# Designing an antibody Fv against ribosomal protein uL29

A helical surface crowded with arginine and lysine poses a mixed chemical problem. These side chains end in positive charges that need water or polar partners, yet their long stems are largely nonpolar. The site studied here, on large ribosomal subunit protein uL29 from Planctomycetota, combined such residues with a few hydrophobic ones.

Target sequence: MKAAEAHKMTDEEITVELRRLSRRLFDLRTQAVTEKIEDVSQFSKIRRDIARLKTERRARQLREARA

Starting Fv: VH: EVQLVQSGAEVKKPGSSVKVSCKASGYIFTDDEMHWVRQAPGQGLEWIGYIMPEIGLTKYAQKFQGRVTLTSDKSTSTAYMELSSLRSEDTAVYYCARLDGRSYSMDVWGQGTTVTVSS VL: DIQMTQSPSSLSASVGDRVTITCRASEHVDDLLSWYQQKPGKVPKLLIYNADKLEEGVPSRFSGSGSGTDFTLTISSLQPEDVATYYCQHRYNDPFTFGQGTRLEIK

Predicted complex (target, then binder):
């Protein structure tokens, strides 16, 4: 997920997507413990996508505090 | 205020183990990862590994695999690093640092714990 | 593992100078690069995240740029309190390796 993609999302879409990605991360952790996942790129990608959305949400919160 | 307070300095003999604590306050401990970084005297920063307290996942740099164990206690908001089979080259300052999910960076660092390994 | 190489390893500059420090990743890391400042005797402090985002409370004379493999930290007008060692770090995948550091001194 690129910064431009996150910029276009509504506040509600960001909230929903963060919940979805957090659930995916938890599920992948369960797979890594029980089934031994060799491709860690999914795990890293989800962590990066969560971070991108949290960055955008914080930027919006700071803009709102200034208004 | 977010704070990470580490346990005090340690002097150890080669072959022994050390366990450093890092008590977190001012944020929800399980929301963020806890990373560990060391710095030998006059040297740069070296990443050791992390723990995700919410799900119990740990990852270690290959160099430390087999000698380091990262744990946490949610009830006390405390992370621990144990390093075994200590050698003189393990002499360093050991830091805990929170990886903030928003910046995806180590935005808060503990004060550091000096571990000296000498014969 | 992704290796991070900083240039230069050390430099001296005068107050008021424009200072640039570079960081090169051995593999593509998108914009997932942070810069840290460590003043003598102090713990590291986050300056820049996601290559060009200024952390709250950091002076505006600091800026970052780059993406992919080549990144730059710039101090537009060097101040005496900027004496420190500067580190880059990627957070693209595990392990989250640091650059070797750049020591900045005042002439």

Binder residues are marked HC (heavy chain) or LC (light chain) and numbered sequentially along each chain, without an antibody numbering scheme. All structures and outcomes came from computation, and none was measured experimentally.

In the starting model, HC E33, HC Y50 and LC D94 surrounded target R47, while LC L32 and LC Y92 met target R48 and LC D31 paired with target R52. CDR-H2 covered the hydrophobic residues, and CDR-H3 reached target T55 and R58. Each mutant was made from the best design so far, the incumbent, and compared with it.

## HC Y104->F

The predicted affinity of HC Y104->F seemed about the same as the incumbent's. In CDR-H3, tyrosine had rested against target R47, R48 and A51, whereas phenylalanine kept only A51. The hydroxyl apparently added little, and the starting design stayed.

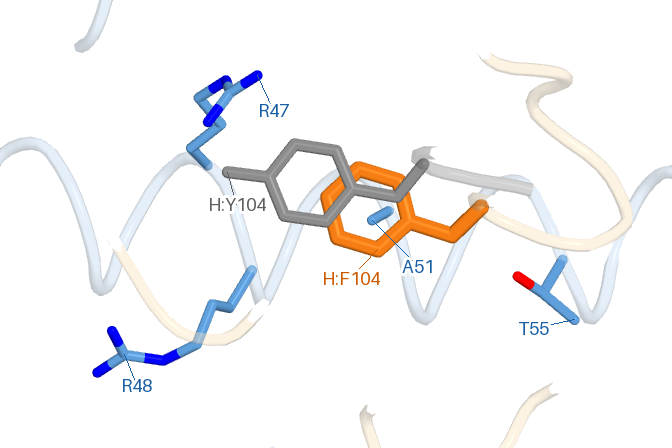
HC Y104->F near target R47, R48, A51 and T55, with the old side chain gray, the new one orange and target residues blue. Throughout, dashed lines are the polar contacts of just the one model drawn; the description keeps to bonds found in a majority of the models.

## HC G56->A

One would expect HC G56->A to bind about as tightly as the incumbent. Neither residue made lasting contact with the target from this CDR-H2 position. The added methyl group seemed tolerated but was not kept.

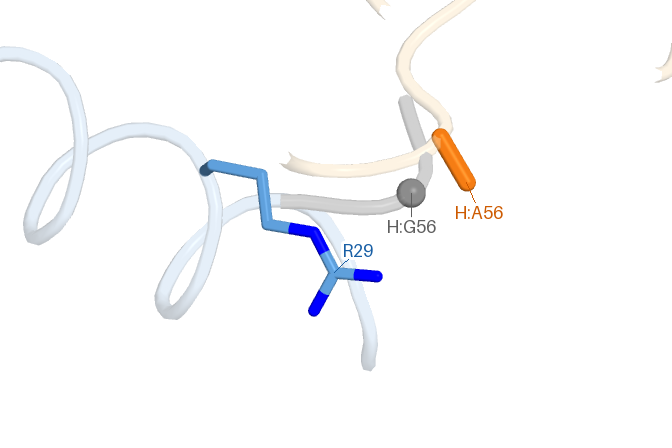
HC G56->A beside target R29.

## HC S103->R

HC S103->R was evaluated next and gave a looser predicted binder than the incumbent. The CDR-H3 serine had only grazed target T55, and the mutant could not be placed reliably. A long cation may have been unwelcome near so basic a surface.

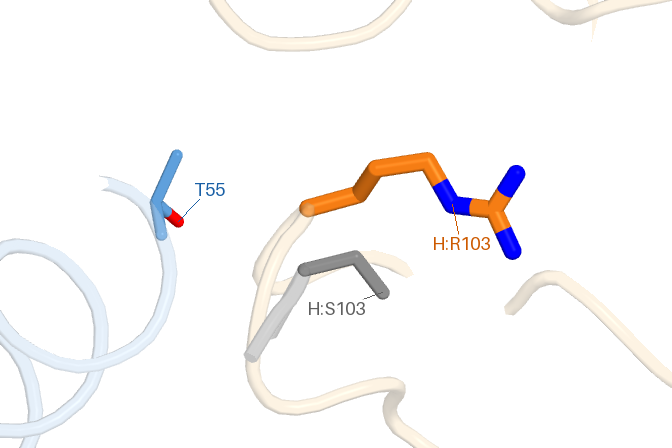
HC S103->R beside target T55.

## HC Y104->T + LC Y49->R + LC N50->Q

Modelled affinity appeared lower for HC Y104->T + LC Y49->R + LC N50->Q than for the incumbent. HC Y104 had lain against target R47, R48 and A51. Framework residue LC Y49 had brushed target T55, and LC N50 in CDR-L2 had brushed target R52 and T55. No dependable pose emerged, and either the lost rings or the added charge could have contributed.

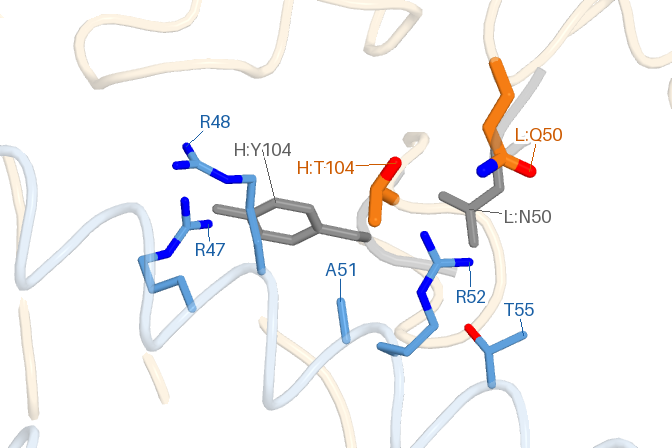
HC Y104->T + LC N50->Q with target R47, R48, A51, R52 and T55.

## HC G101->K + LC Y49->T + LC D94->L

HC G101->K + LC Y49->T + LC D94->L was expected to bind more weakly than the incumbent. HC G101 in CDR-H3 and LC Y49 had made only glancing contacts, but LC D94 in CDR-L3 had formed a salt bridge with target R47. The mutant's placement was uncertain. Removing an acid while adding a base plausibly spoiled the charge match.

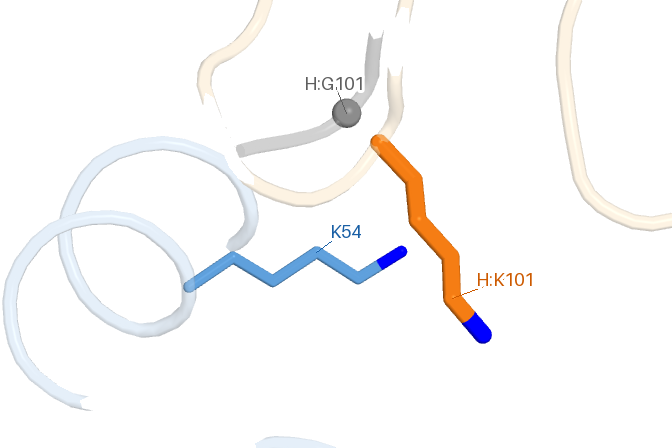
HC G101->K near target K54, with the mutant laid onto the incumbent's pose.

## LC Y49->G

Evaluated alone, LC Y49->G yielded a looser predicted binder than the incumbent, with no trustworthy pose. The tyrosine's faint contact with target T55 did not explain this. The framework ring may instead have supported neighbouring loops.

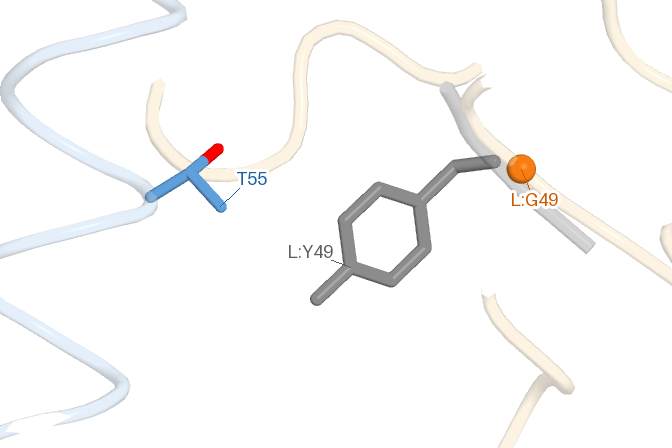
LC Y49->G beside target T55.

## HC L57->D + HC G101->R + LC L32->G

Computed affinity for HC L57->D + HC G101->R + LC L32->G fell below the incumbent's. HC L57 in CDR-H2 had leaned on target F43, LC L32 in CDR-L1 had leaned on target R48, and HC G101 had skimmed target A51 and K54. The mutant found no convincing pose. Losing both leucines was a possible cause, though no mutation was isolated.

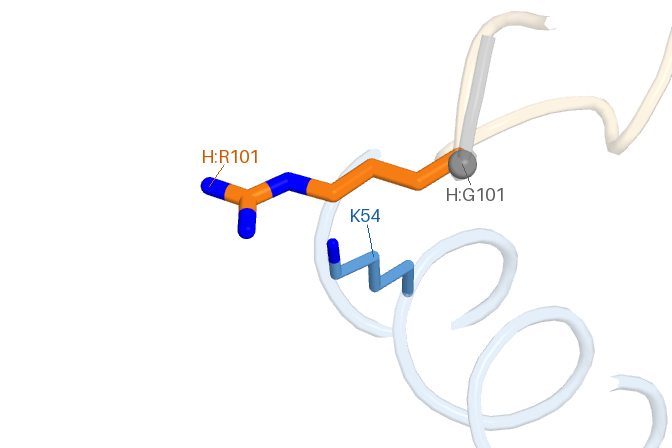
HC G101->R near target K54, with the mutant laid onto the incumbent's pose.

## HC Y50->F + HC L57->W + LC D94->N

One would expect weaker binding from HC Y50->F + HC L57->W + LC D94->N than from the incumbent. The mutations removed the CDR-H2 hydroxyl and the CDR-L3 charge that had engaged target R47, and enlarged the residue beside target F43. With the new pose unresolved, lost polar bonds could not be told apart from crowding.

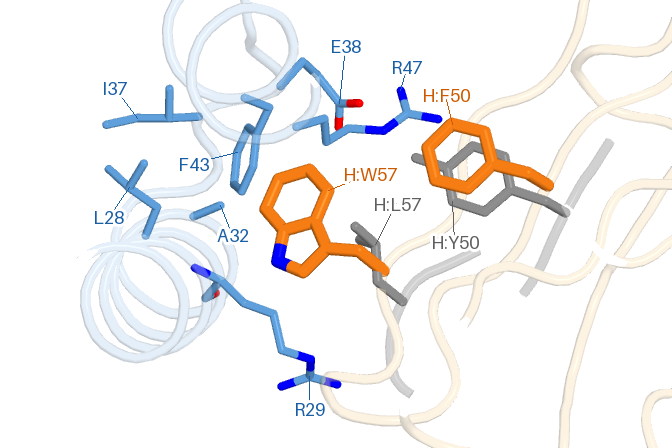
HC L57->W + HC Y50->F amid target residues including R29, F43 and R47.

## LC Y92->Q

The mutation under evaluation was LC Y92->Q, and it was modelled as binding more loosely than the incumbent. This CDR-L3 tyrosine had packed against target R48 and hydrogen-bonded to it through the backbone. Glutamine could in principle keep a backbone bond, so the lack of a reliable pose suggested that the ring mattered.

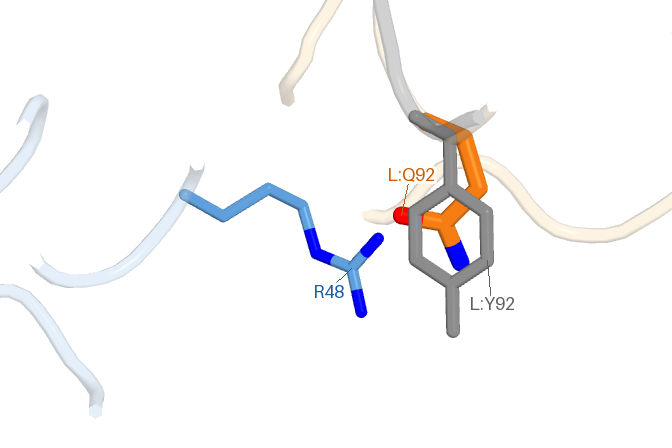
LC Y92->Q beside target R48.

## LC L32->K

Predicted affinity appeared higher for LC L32->K, which became the incumbent. Leucine had lain against target R48, whereas lysine held no steady contact. The pose shifted: HC D31 gained packing against target K54, while HC R102 lost its packing with target R58 and LC Y92 with target R48. These contacts did not readily explain the improvement.

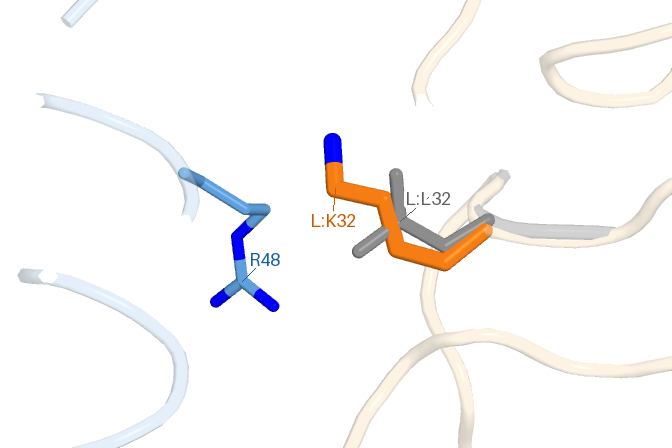
LC L32->K near target R48, with the old binder laid onto the new pose.

## HC D32->T + HC Y104->K + LC Y92->G

HC D32->T + HC Y104->K + LC Y92->G was expected to bind far more weakly than the incumbent. In the shifted pose, HC D32 in CDR-H1 and LC Y92 had lacked steady contacts, and HC Y104 had only grazed target R47. Direct contacts thus said little about why the mutant could not be placed, though added positive charge or altered loop shape may have been involved.

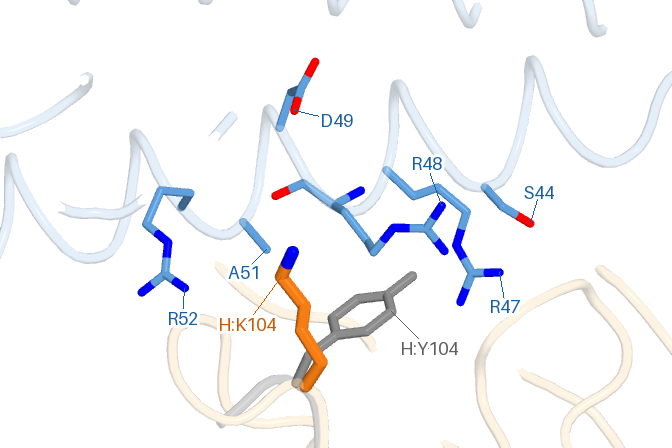
HC Y104->K laid onto the incumbent's pose, near target residues including R47, R48 and A51.

## LC D94->N

Evaluation of LC D94->N gave a far looser predicted binder than the incumbent, without a dependable pose. The aspartate had no steady partner in this incumbent, although it had paired with target R47 at the start. Because asparagine is similar in size but neutral, the result pointed to a role for the negative charge.

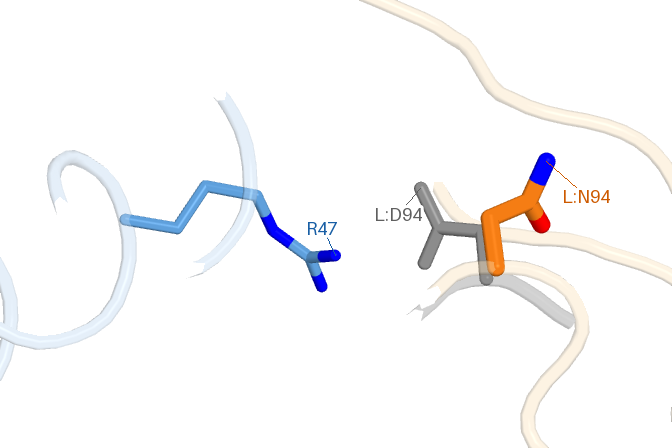
LC D94->N near target R47, with the mutant laid onto the incumbent's pose.

## LC K32->F

Modelled affinity rose with LC K32->F, making this mutant the incumbent. Where lysine had found no partner, phenylalanine packed against target R48 and R52, plausibly because a flat ring suits arginine's stem and planar tip. The pose moved again, bringing HC M52 against target R47 and HC I55 against target F26 and R29. HC D31 gave up its contacts with target K54 and R57.

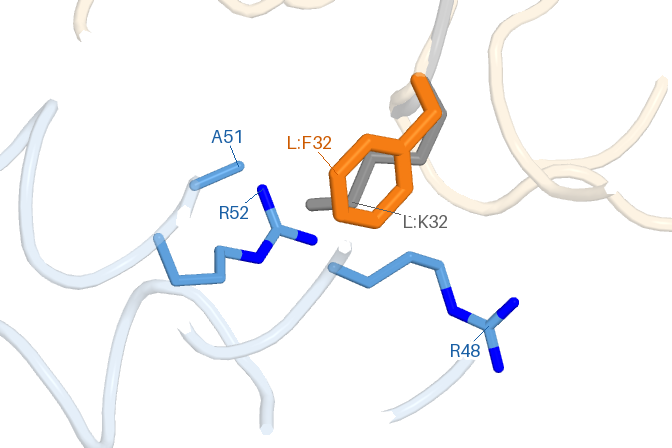
LC K32->F near target R48, A51 and R52, with the old binder laid onto the new pose.

## HC L99->A + LC F32->Y + LC Y92->T

One would expect HC L99->A + LC F32->Y + LC Y92->T to bind far more weakly than the incumbent. HC L99 in CDR-H3 had scarcely reached target R47, but LC F32 had covered target R48 and R52, and LC Y92 had again held target R48. No reliable pose remained. Disturbing both aromatic partners of that arginine may have been costly, but no single mutation could be blamed.

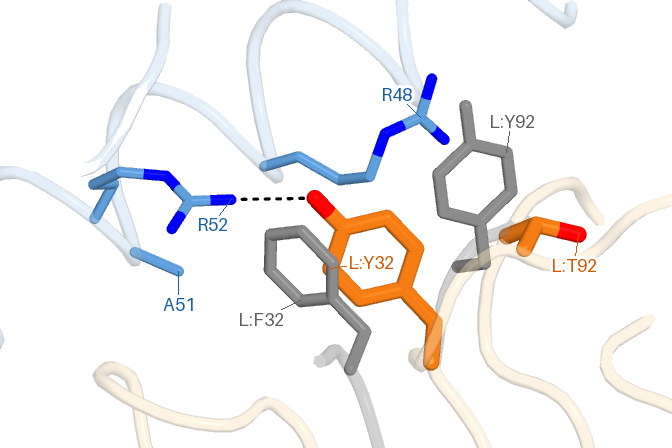
LC F32->Y + LC Y92->T with target R48, A51 and R52.

## HC R102->P

HC R102->P was evaluated next, gave a tighter predicted binder and replaced the incumbent. The CDR-H3 arginine had packed against target R58, placing like charges close together. Proline kept the backbone hydrogen bond to target T55 and rested against target K54 and R58, while HC D100 gained a salt bridge to target R58. Relief of repulsion probably helped, perhaps along with a stiffer loop.

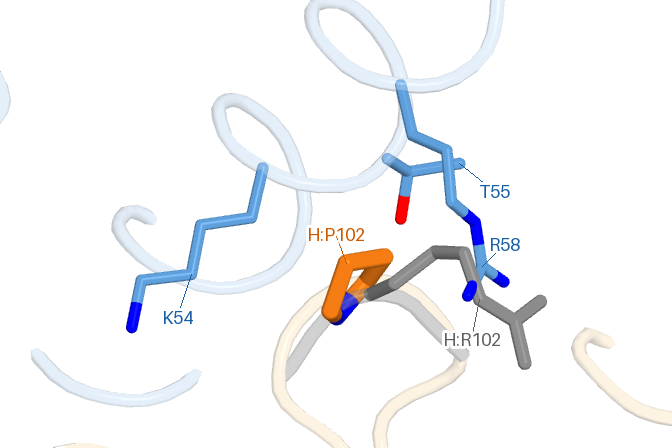
HC R102->P with target K54, T55 and R58.

## HC P102->R + LC R91->S + LC Y92->D

Computed affinity seemed far lower for HC P102->R + LC R91->S + LC Y92->D than for the incumbent. HC R102 kept the backbone bond to target T55 but lacked proline's packing. In CDR-L3, position 91 grazed target R48 before and after, while LC D92 kept its backbone bond and traded ring packing for a salt bridge to that arginine. HC Y104 gained contact with target R48, but HC D100 lost target R58 and HC I55 lost target F26. The new ion pair evidently did not offset the losses.

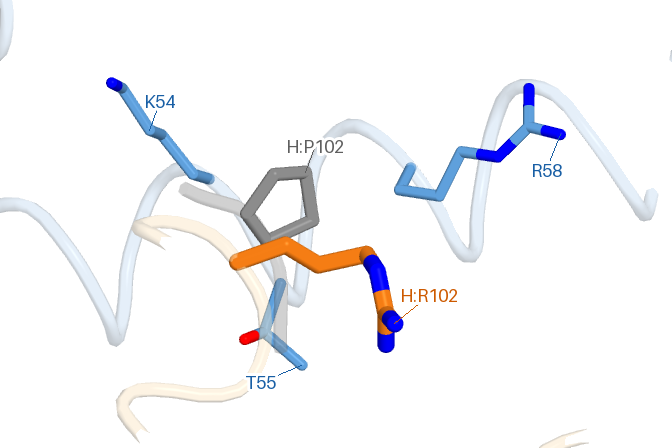
HC P102->R with target K54, T55 and R58.

## HC M106->F + LC R91->S + LC F96->W

HC M106->F + LC R91->S + LC F96->W was expected to bind more tightly than the incumbent and took its place. Direct contacts hardly changed: HC position 106 in CDR-H3 had no steady partner, and LC positions 91 and 96 in CDR-L3 still only skimmed target R48 and R47, respectively. Elsewhere, LC N93 gained a hydrogen bond to target R48, HC I55 reached target L25, and HC M52 left target R47. The benefit may have come from loop repacking or reduced positive charge, and it belonged to the set as a whole.

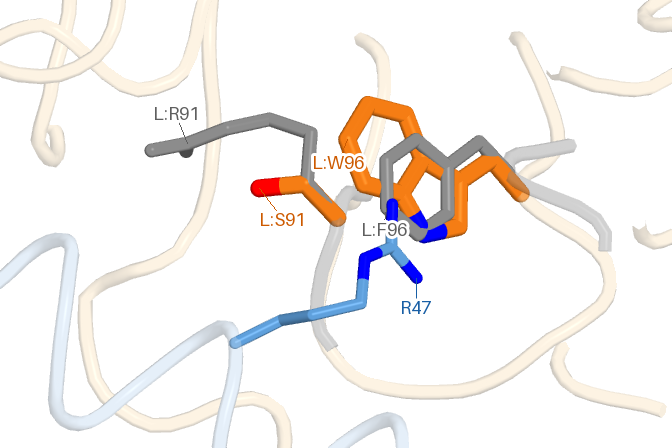
LC R91->S + LC F96->W near target R47.

## LC N93->Q

The mutation evaluated was LC N93->Q, and it produced a far looser predicted binder than the incumbent. The CDR-L3 asparagine had hydrogen-bonded to target R48. Glutamine, in a different pose, bonded to the backbone of target T34 and lay against target K36. One extra methylene may have been too long for the original geometry.

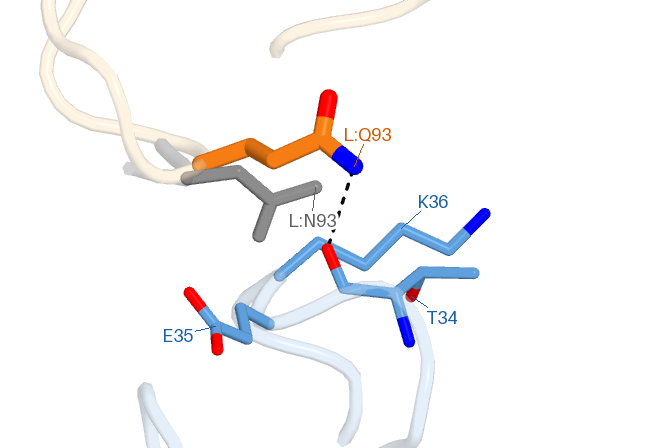
LC N93->Q near target T34, E35 and K36, with the old binder laid onto the new pose.

## The resulting design

The best design carried HC R102->P + HC M106->F + LC L32->F + LC R91->S + LC F96->W. It was predicted to bind far better than the start, and its interface was modelled with confidence.

Final Fv: VH: EVQLVQSGAEVKKPGSSVKVSCKASGYIFTDDEMHWVRQAPGQGLEWIGYIMPEIGLTKYAQKFQGRVTLTSDKSTSTAYMELSSLRSEDTAVYYCARLDGPSYSFDVWGQGTTVTVSS VL: DIQMTQSPSSLSASVGDRVTITCRASEHVDDFLSWYQQKPGKVPKLLIYNADKLEEGVPSRFSGSGSGTDFTLTISSLQPEDVATYYCQHSYNDPWTFGQGTRLEIK

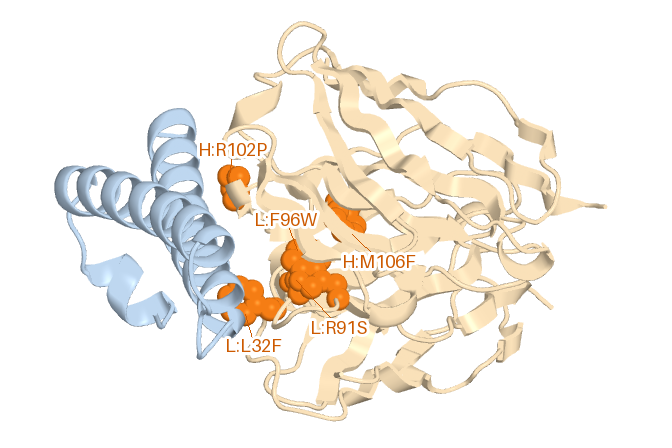
The whole final complex, with the target pale blue, the binder pale orange and side chains that differ from the start as orange spheres.

## What the predictions favored

The predictions favored meeting the target's arginines with both polar partners and rings. Target R47 took salt bridges from HC E33 and LC D94, a hydrogen bond from HC Y50, and packing from HC Y104, where phenylalanine fared about as well overall. Target R48 suited aromatic residues at LC 32 and 92 and a short amide at LC 93, while target R52 met LC F32 and the acid LC D31. Near target K54, T55 and R58, uncharged proline at HC 102 was preferred to arginine, with HC D100 supplying the countercharge. Nonpolar HC M52, I55 and L57 covered target L25, F26 and F43, although none was mutated alone.

The models generally disfavored neutralizing LC D94, removing the rings of LC Y49 or LC Y92, lengthening LC N93, and adding cations to CDR-H3, though only HC S103->R tested that last point in isolation. Charge was not an absolute rule, since lysine improved on leucine at LC 32, but even there the predictions preferred phenylalanine.